# Shaping a minibinder against UPF0340 protein STH78

On UPF0340 protein STH78, from Bacillota, a 76-residue minibinder covers a largely hydrophobic surface of strands, loops and helical residues, bordered by charged side chains. All structures and outcomes here are computed predictions, and none comes from an experiment.

Target sequence: MRAEARAAVGELLEAAGLSPGQVLVVGCSTSEVIGRRIGTAGSEAVAGAILEPLLEATQAAGVHLAVQCCEHLNRALVVERAAAERYDWERVTVVPVPRAGGALAARAMRRLPDAVVVEEIKADAGLDIGLTLIGMHLRRVAVPVRLKTAAIGHARVVAARTRPKLIGGARAVYEMQ

Starting binder: MERFRRRGGDGDDFLLVQVEMILEELEKYADDPDYRRQYRKFEEELEELFNEPGISDDEFYYRLRRILLKYMYFLR

The two are predicted to dock like this:
């Protein structure tokens, strides 16, 4: 689990080429990682094995990590207050716990500096561990990234990067001359 | 398998890929009557959105997000 999480986020950060201050969102179902029914299991040990490599990699890159809560908290995101202030994300009042927020988000609440919860972000890249639907939190245009690391434990892993959308019609120019 | 693409052939959008993956996963459980009922409602709302003529990208993704949030307990 830990080595797979480290490999997946490393592959994604390389492919996405994020700059310092940009945002990576992660969604994780720890029940899917363990291979149990969705919503029947959470584990602090599994959450630690997954979150710690993600924190290490994003901190080394200067990238803010956003951690998606489960559906019981409207799939809201745990972020640093500094990131919420930087991007003017509206903070909300809730404390994620394993039974309402999920194990990864509950751990992120303790691990991120001055952690807060927000309902919407525009992340620059995303890592989805167990089909948690992190795509609605990505900046447009979000594009799939194929990872060599396609699973973490039993959980299917998918990833995305983003690019600015192309605008204008046939006469638009997209490269400086 | 491609019934939930935007008209005009944009199949590369990550969120739309995720919607297709989720629908495929949920179809495995469609024989449960209660589950099938929620699945049909979700599918119907998606079909209505994807078939909406003349909808802008901003309106499309706004409405897609609202549908996903409406069904979030079902999608877990």
């Amino acid at each position: 689990m830990r080595a797979e999480a480290r490999a997946a986020v490393g592959e994604l950060l390389e492919a996405a080429g994020l700059s310092p201050g940009q945002v990576l969102v992660v969604g994780c179902s720890t029940s899917e990682v363990i291979g149990r029914r969705i919503g029947t299991a959470g584990s602090e040990a599994v959450a630690g094995a997954i979150l710690e490599p993600l924190l290490e990699a994003t901190q080394a890159a200067g990238v803010h990590l956003a951690v998606q809560c489960c559906e019981h908290l409207n799939r809201a995101l745990v972020v640093e207050r500094a990131a919420a202030e930087r991007y003017d994300w509206e903070r909300v009042t809730v404390v994620p716990v394993p039974r309402a927020g999920g194990a990864l988000a509950a751990r992120a609440m303790r691990r991120l500096p001055d952690a807060v919860v927000v309902e919407e972000i525009k992340a620059d890249a995303g890592l989805d561990i167990g089909l948690t639907l992190i795509g609605m939190h990505l900046r447009r245009v979000a594009v799939p990234v194929r990872l060599k690391t396609a699973a973490i434990g039993h959980a299917r892993v998918v990833a995305a990067r983003t690019r600015p959308k192309l605008i204008g019609g046939a006469r638009a120019v997209y490269e400086m001359q | 398998m491609e019934r939930f693409r935007r008209r005009g052939g944009d199949g590369d959008d990550f969120l739309l890929v995720q919607v297709e993956m989720i629908l495929e996963e949920l179809e495995k459980y469609a024989d449960d009557p209660d589950y099938r009922r929620q699945y049909r409602k979700f599918e119907e709302e998606l079909e209505e959105l994807f078939n909406e003529p003349g909808i802008s990208d901003d309106e499309f993704y706004y409405r897609l997000r609202r549908i996903l949030l409406k069904y979030m307990y079902f999608l877990r």

At the start, the binder's first helix sets F14 among target residues including I134, L138, P144 and V158, while binder Q18 hydrogen-bonds to the target backbone. The third helix reaches target E71, M136 and R140. Each variant is made from, and compared with, the parent sequence, the best design so far.

## The third helix and the hydrophobic patch

Problem: What happens when the binder takes Y39K and M72Y?

Solution: The pair is predicted to be advantageous and enters the parent sequence. Position 39, in the second helix, has no steady target contact before or after. In the third helix, M72 touches target E71 and N74, whereas Y72 lies against target L131 and L133. An aromatic ring plausibly suits these leucines, though neither mutation is tested alone.

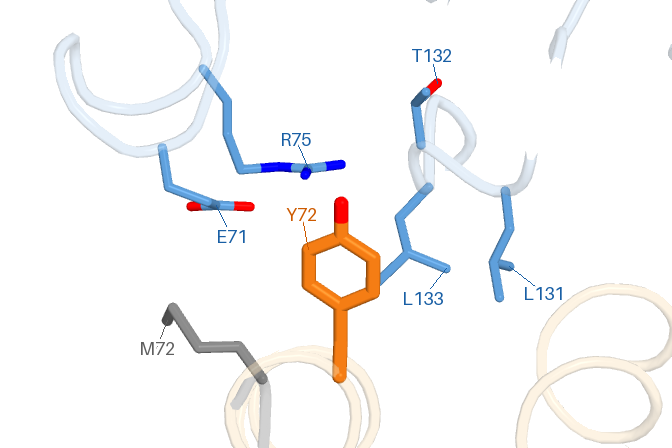
M72Y near target E71, L131 and L133, with the old binder overlaid on the new pose, the old side chain gray, the new one orange and target residues blue. Here and below, any dashes link polar atoms that lie close in one sampled model; some don't hold up in repeat predictions, and the text doesn't count them.

Problem: How does F14L fare together with R76K?

Solution: This variant is predicted to be damaging. L14 keeps the backbone hydrogen bond to target A142 but loses much of the ring's packing, including target I134, L138 and P144. The terminal K76 gains a salt bridge to target E71, which apparently cannot compensate.

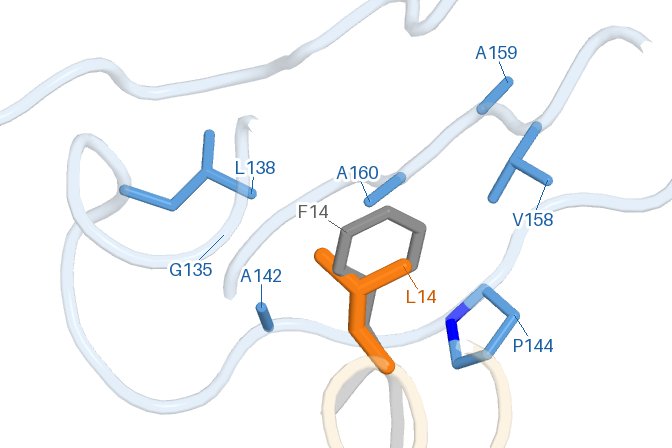
F14L among target L138, A142, P144 and A160.

Problem: What does L75F do in the binder's tail?

Solution: It is predicted to be severely damaging. L75 has no steady target contact, while F75 reaches target L131. Binder Y72 gains contact with target R75, and binder V17 loses target V158. These small changes do not explain so large a penalty.

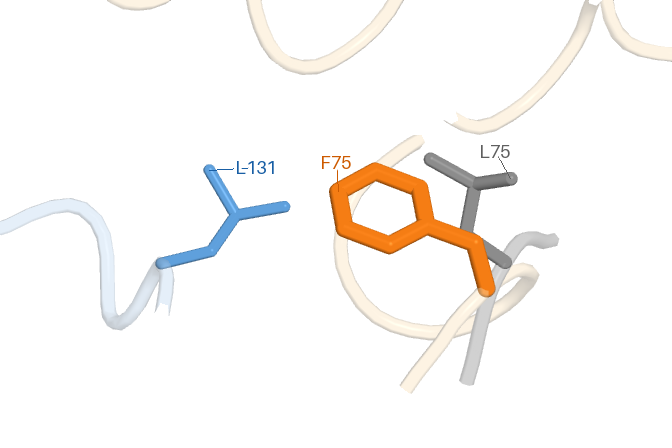
L75F beside target L131.

Problem: What follows from R65S in the third helix?

Solution: The mutation is predicted to be highly damaging. R65 rests against target M136 in the parent sequence, and the serine variant cannot be placed reliably on the target. Serine may be too short to replace arginine's packing.

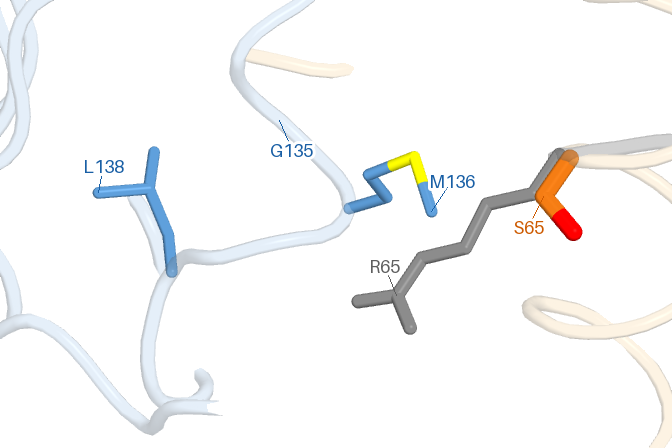
R65S, overlaid on the parent pose, near target G135, M136 and L138.

## The first helix and the target's leucine loop

Problem: What is the effect of Q18K with E24D?

Solution: Together they are predicted to be severely damaging. In the parent sequence, Q18 hydrogen-bonds to the backbone of target I134 and G135, and E24 forms a salt bridge with target R156. No dependable arrangement emerges for the variant. Lysine cannot reproduce an amide's hydrogen bonding and aspartate shortens the acid's reach, so either could contribute.

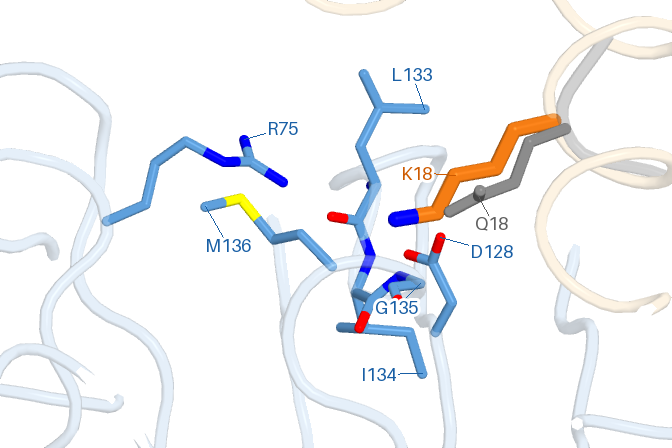
Q18K, overlaid on the parent pose, near target L133, I134 and G135.

Problem: How does the binder respond to the charge reversal E25K?

Solution: The change is predicted to be advantageous and is carried forward. E25 only grazes target L131, but K25 hydrogen-bonds to that residue's backbone and packs against target L131 and L133. The binder also shifts, bringing its F14 onto target V143 and its M21 onto target L133. Lysine probably fits because its hydrocarbon stem can lie along leucines while its amine donates to a backbone carbonyl, which glutamate cannot do.

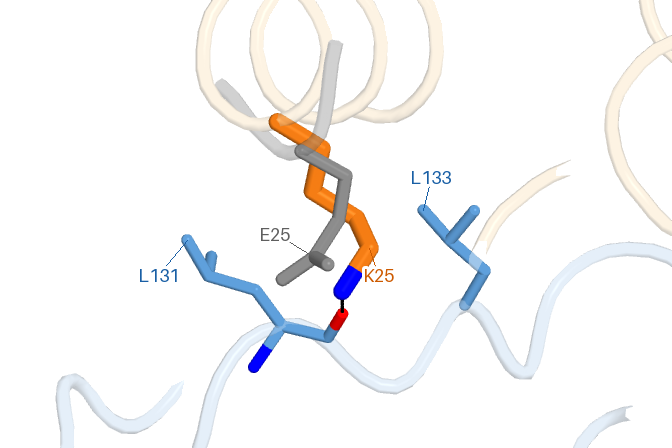
E25K beside target L131 and L133, with the old binder overlaid on the new pose.

Problem: What comes of combining E24P and Y72N?

Solution: The combination is predicted to be highly damaging, and its position on the target is uncertain. Proline removes the acid that pairs with target R156 and may distort the first helix. Asparagine removes a ring that now covers target L133, G135 and M136. The two effects cannot be separated here.

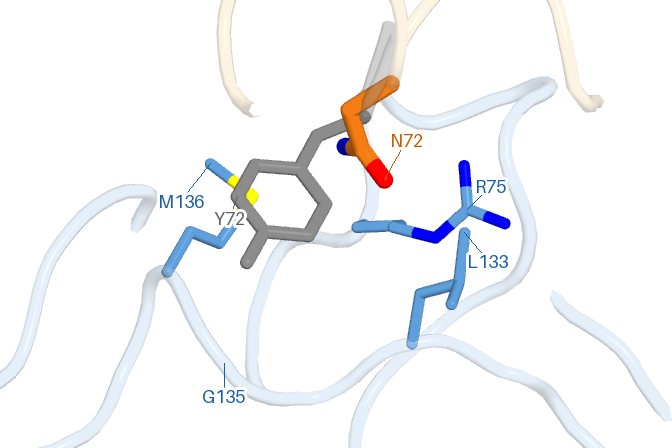
Y72N, overlaid on the parent pose, near target R75, L133 and M136.

Problem: How does Q18N compare with the parent sequence?

Solution: It is predicted to be severely damaging. Q18 touches target G135 and hydrogen-bonds to its backbone, whereas the variant finds no convincing fit. Asparagine offers the same amide on a chain one carbon shorter, which suggests that reach matters.

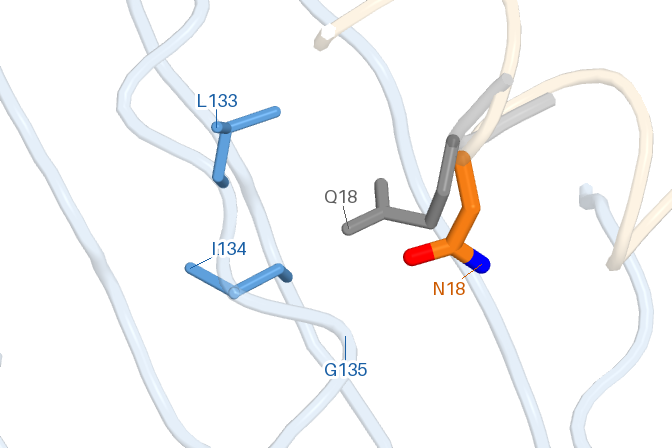
Q18N, overlaid on the parent pose, beside target L133, I134 and G135.

## The third helix and the charged rim

Problem: What do E48R and R65Y do together?

Solution: They are predicted to be strongly damaging, leaving no reliable model of the complex. E48, in the second helix, has no steady target contact, while R65 now lies against target R140 despite their like charges. Losing binder R65 is the likelier cause, given R65S, but E48R may contribute.

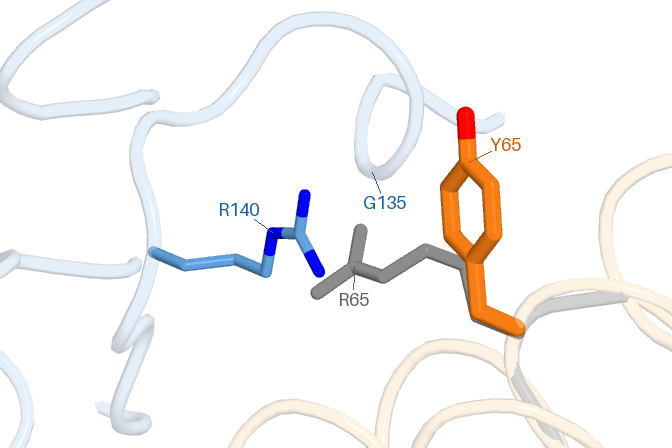
R65Y, overlaid on the parent pose, near target G135 and R140.

Problem: What happens with Y72F?

Solution: The mutation is predicted to be tolerated, with essentially no change, and the parent sequence keeps tyrosine. F72 preserves the backbone hydrogen bond to target R75 and the packing against target L133 and M136, and it also touches target H137. The hydroxyl therefore appears dispensable.

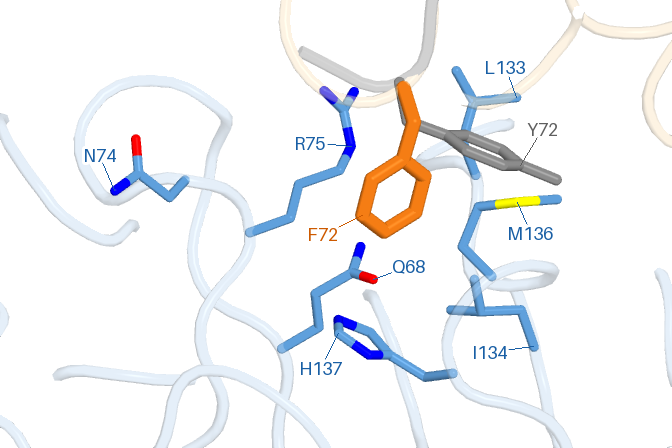
Y72F among target R75, L133, M136 and H137.

Problem: How does E24K fare in the first helix?

Solution: This reversal is predicted to be severely damaging. E24 contacts target L131 and pairs with target R156, and with lysine the binder has no well-defined placement. An attraction probably becomes a repulsion, so the swap that suits binder position 25 does not transfer to its neighbor.

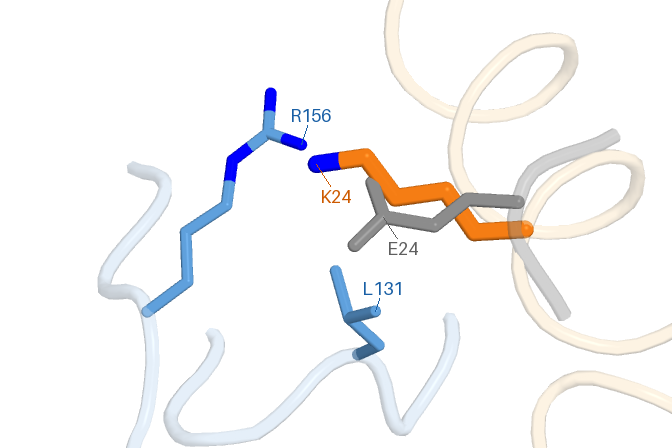
E24K, overlaid on the parent pose, near target L131 and R156.

Problem: What results from E24D with R65K?

Solution: Although both charges are conserved, the variant is predicted to be damaging. D24 keeps the salt bridge to target R156 but loses target L131, and K65 packs against target M136 instead of R140. Binder F14 and Y73 also lose some packing. Side-chain shape seems to matter alongside charge at one or both mutated positions.

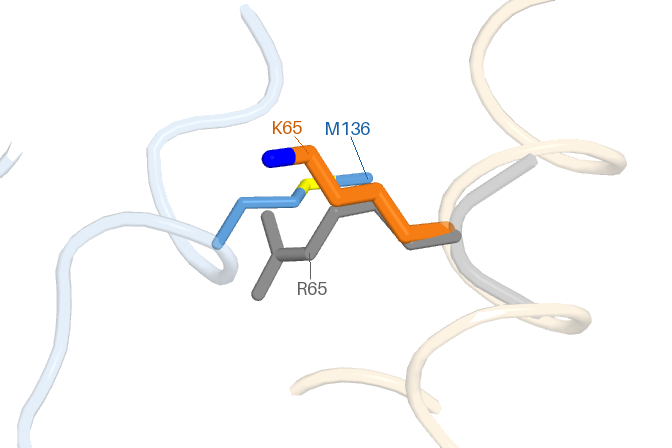
R65K beside target M136, with the old binder overlaid on the new pose.

## The binder's leading loop and helical face

Problem: What happens when D12N accompanies Y29H?

Solution: The pair is predicted to be highly damaging, with no trustworthy bound structure. In the parent sequence, loop residue D12 touches target V141 and hydrogen-bonds to the backbone of target A142, while Y29 only brushes target E32. Disturbing the loop is a plausible cause, but it is not tested alone.

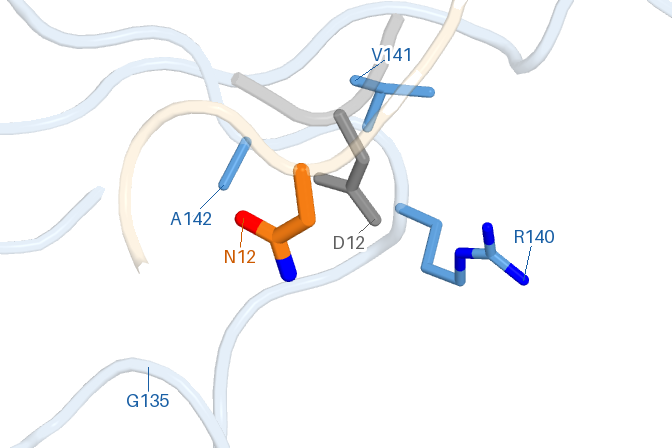
D12N near target R140, V141 and A142.

Problem: How do G9D and K25E affect the design?

Solution: Their joint effect is predicted to be damaging. D9 turns a faint contact with target R163 into a salt bridge. However, E25 gives up the hydrogen bond to target L131 and the packing against target L133, and binder D12 and D13 lose their hydrogen bonds to target A142. These losses seem to outweigh the new charge pair.

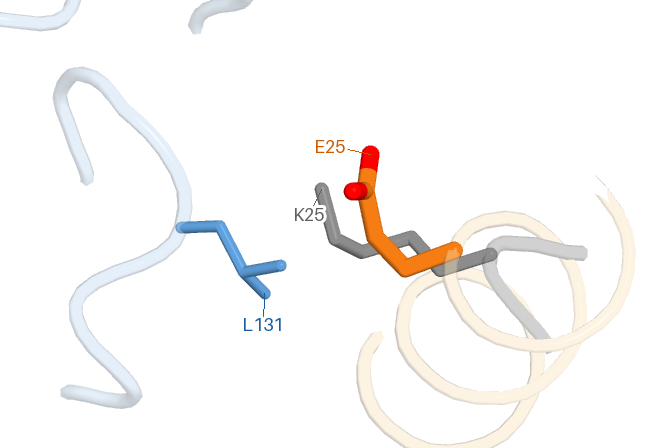
K25E beside target L131, with the old binder overlaid on the new pose.

Problem: What does K25R do in combination with R65E?

Solution: This variant is predicted to be severely damaging. The binder shifts, and R25 leaves the leucines to skim target M109, D114 and A115. E65 holds no steady contact, although an acid might seem a natural partner for target R140. Binder D12 and D13 also let go of target A142. Either mutation could drive the displacement.

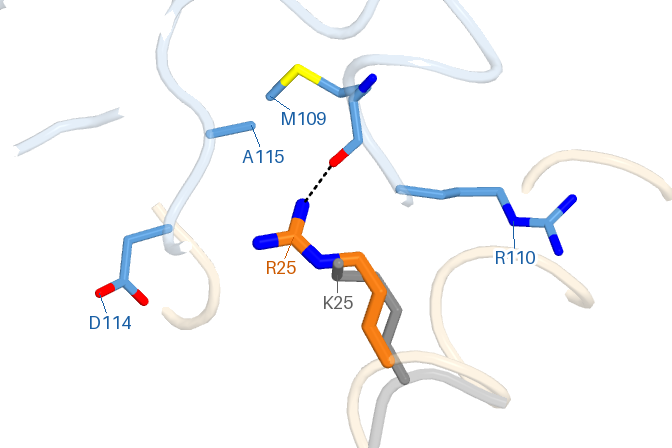
K25R near target M109, D114 and A115, with the old binder overlaid on the new pose.

Problem: What is the outcome of F14W with Y29L?

Solution: The two are predicted to be strongly damaging, and the modelled complex is unreliable. F14 is closely surrounded by hydrophobic target residues, whereas Y29 scarcely reaches target E32. Tryptophan may be too bulky for the phenylalanine site, though a role for Y29L remains possible.

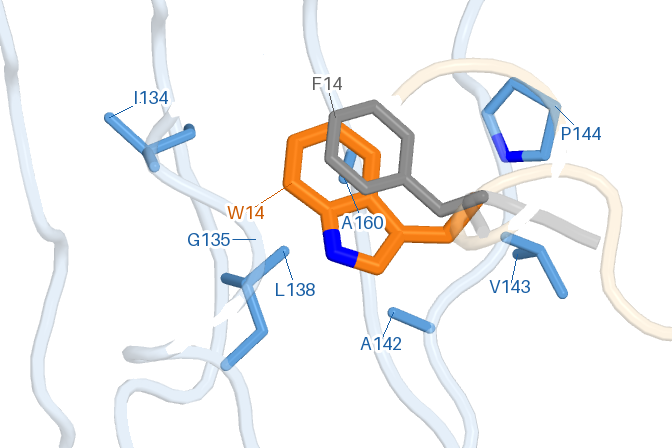
F14W, overlaid on the parent pose, among target I134, L138, A142 and P144.

## The whole interface

The best design carries E25K, Y39K and M72Y, a set predicted to be highly advantageous relative to the start.

Final binder: MERFRRRGGDGDDFLLVQVEMILEKLEKYADDPDYRRQKRKFEEELEELFNEPGISDDEFYYRLRRILLKYYYFLR

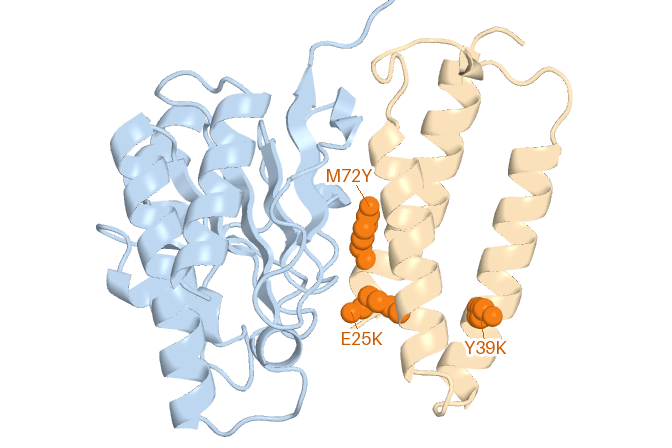
The final complex, with the target pale blue, the binder pale orange and side chains that differ from the start as orange spheres.

The predictions favor a first helix with phenylalanine at 14 for the hydrophobic patch and glutamine at 18 to reach the backbone of target G135. They also favor glutamate at 24 opposite target R156, and lysine at 25 along target L131 and L133. Binder D12, D13 and F14 secure the start of this helix through hydrogen bonds to the backbone of target A142. On the third helix, the preference is for arginine at 65, though its contacts do not fully explain why, and for either tyrosine or phenylalanine at 72.

The clearest binder changes to avoid, each tested alone, are shortening Q18, reversing the charge of E24, cutting R65 down to serine and enlarging L75 to phenylalanine. Resizing F14 and replacing D12 also look unfavorable, on the evidence of paired mutations. Overall, the predictions favor preserving close packing and backbone hydrogen bonds over trading them for extra salt bridges at the rim.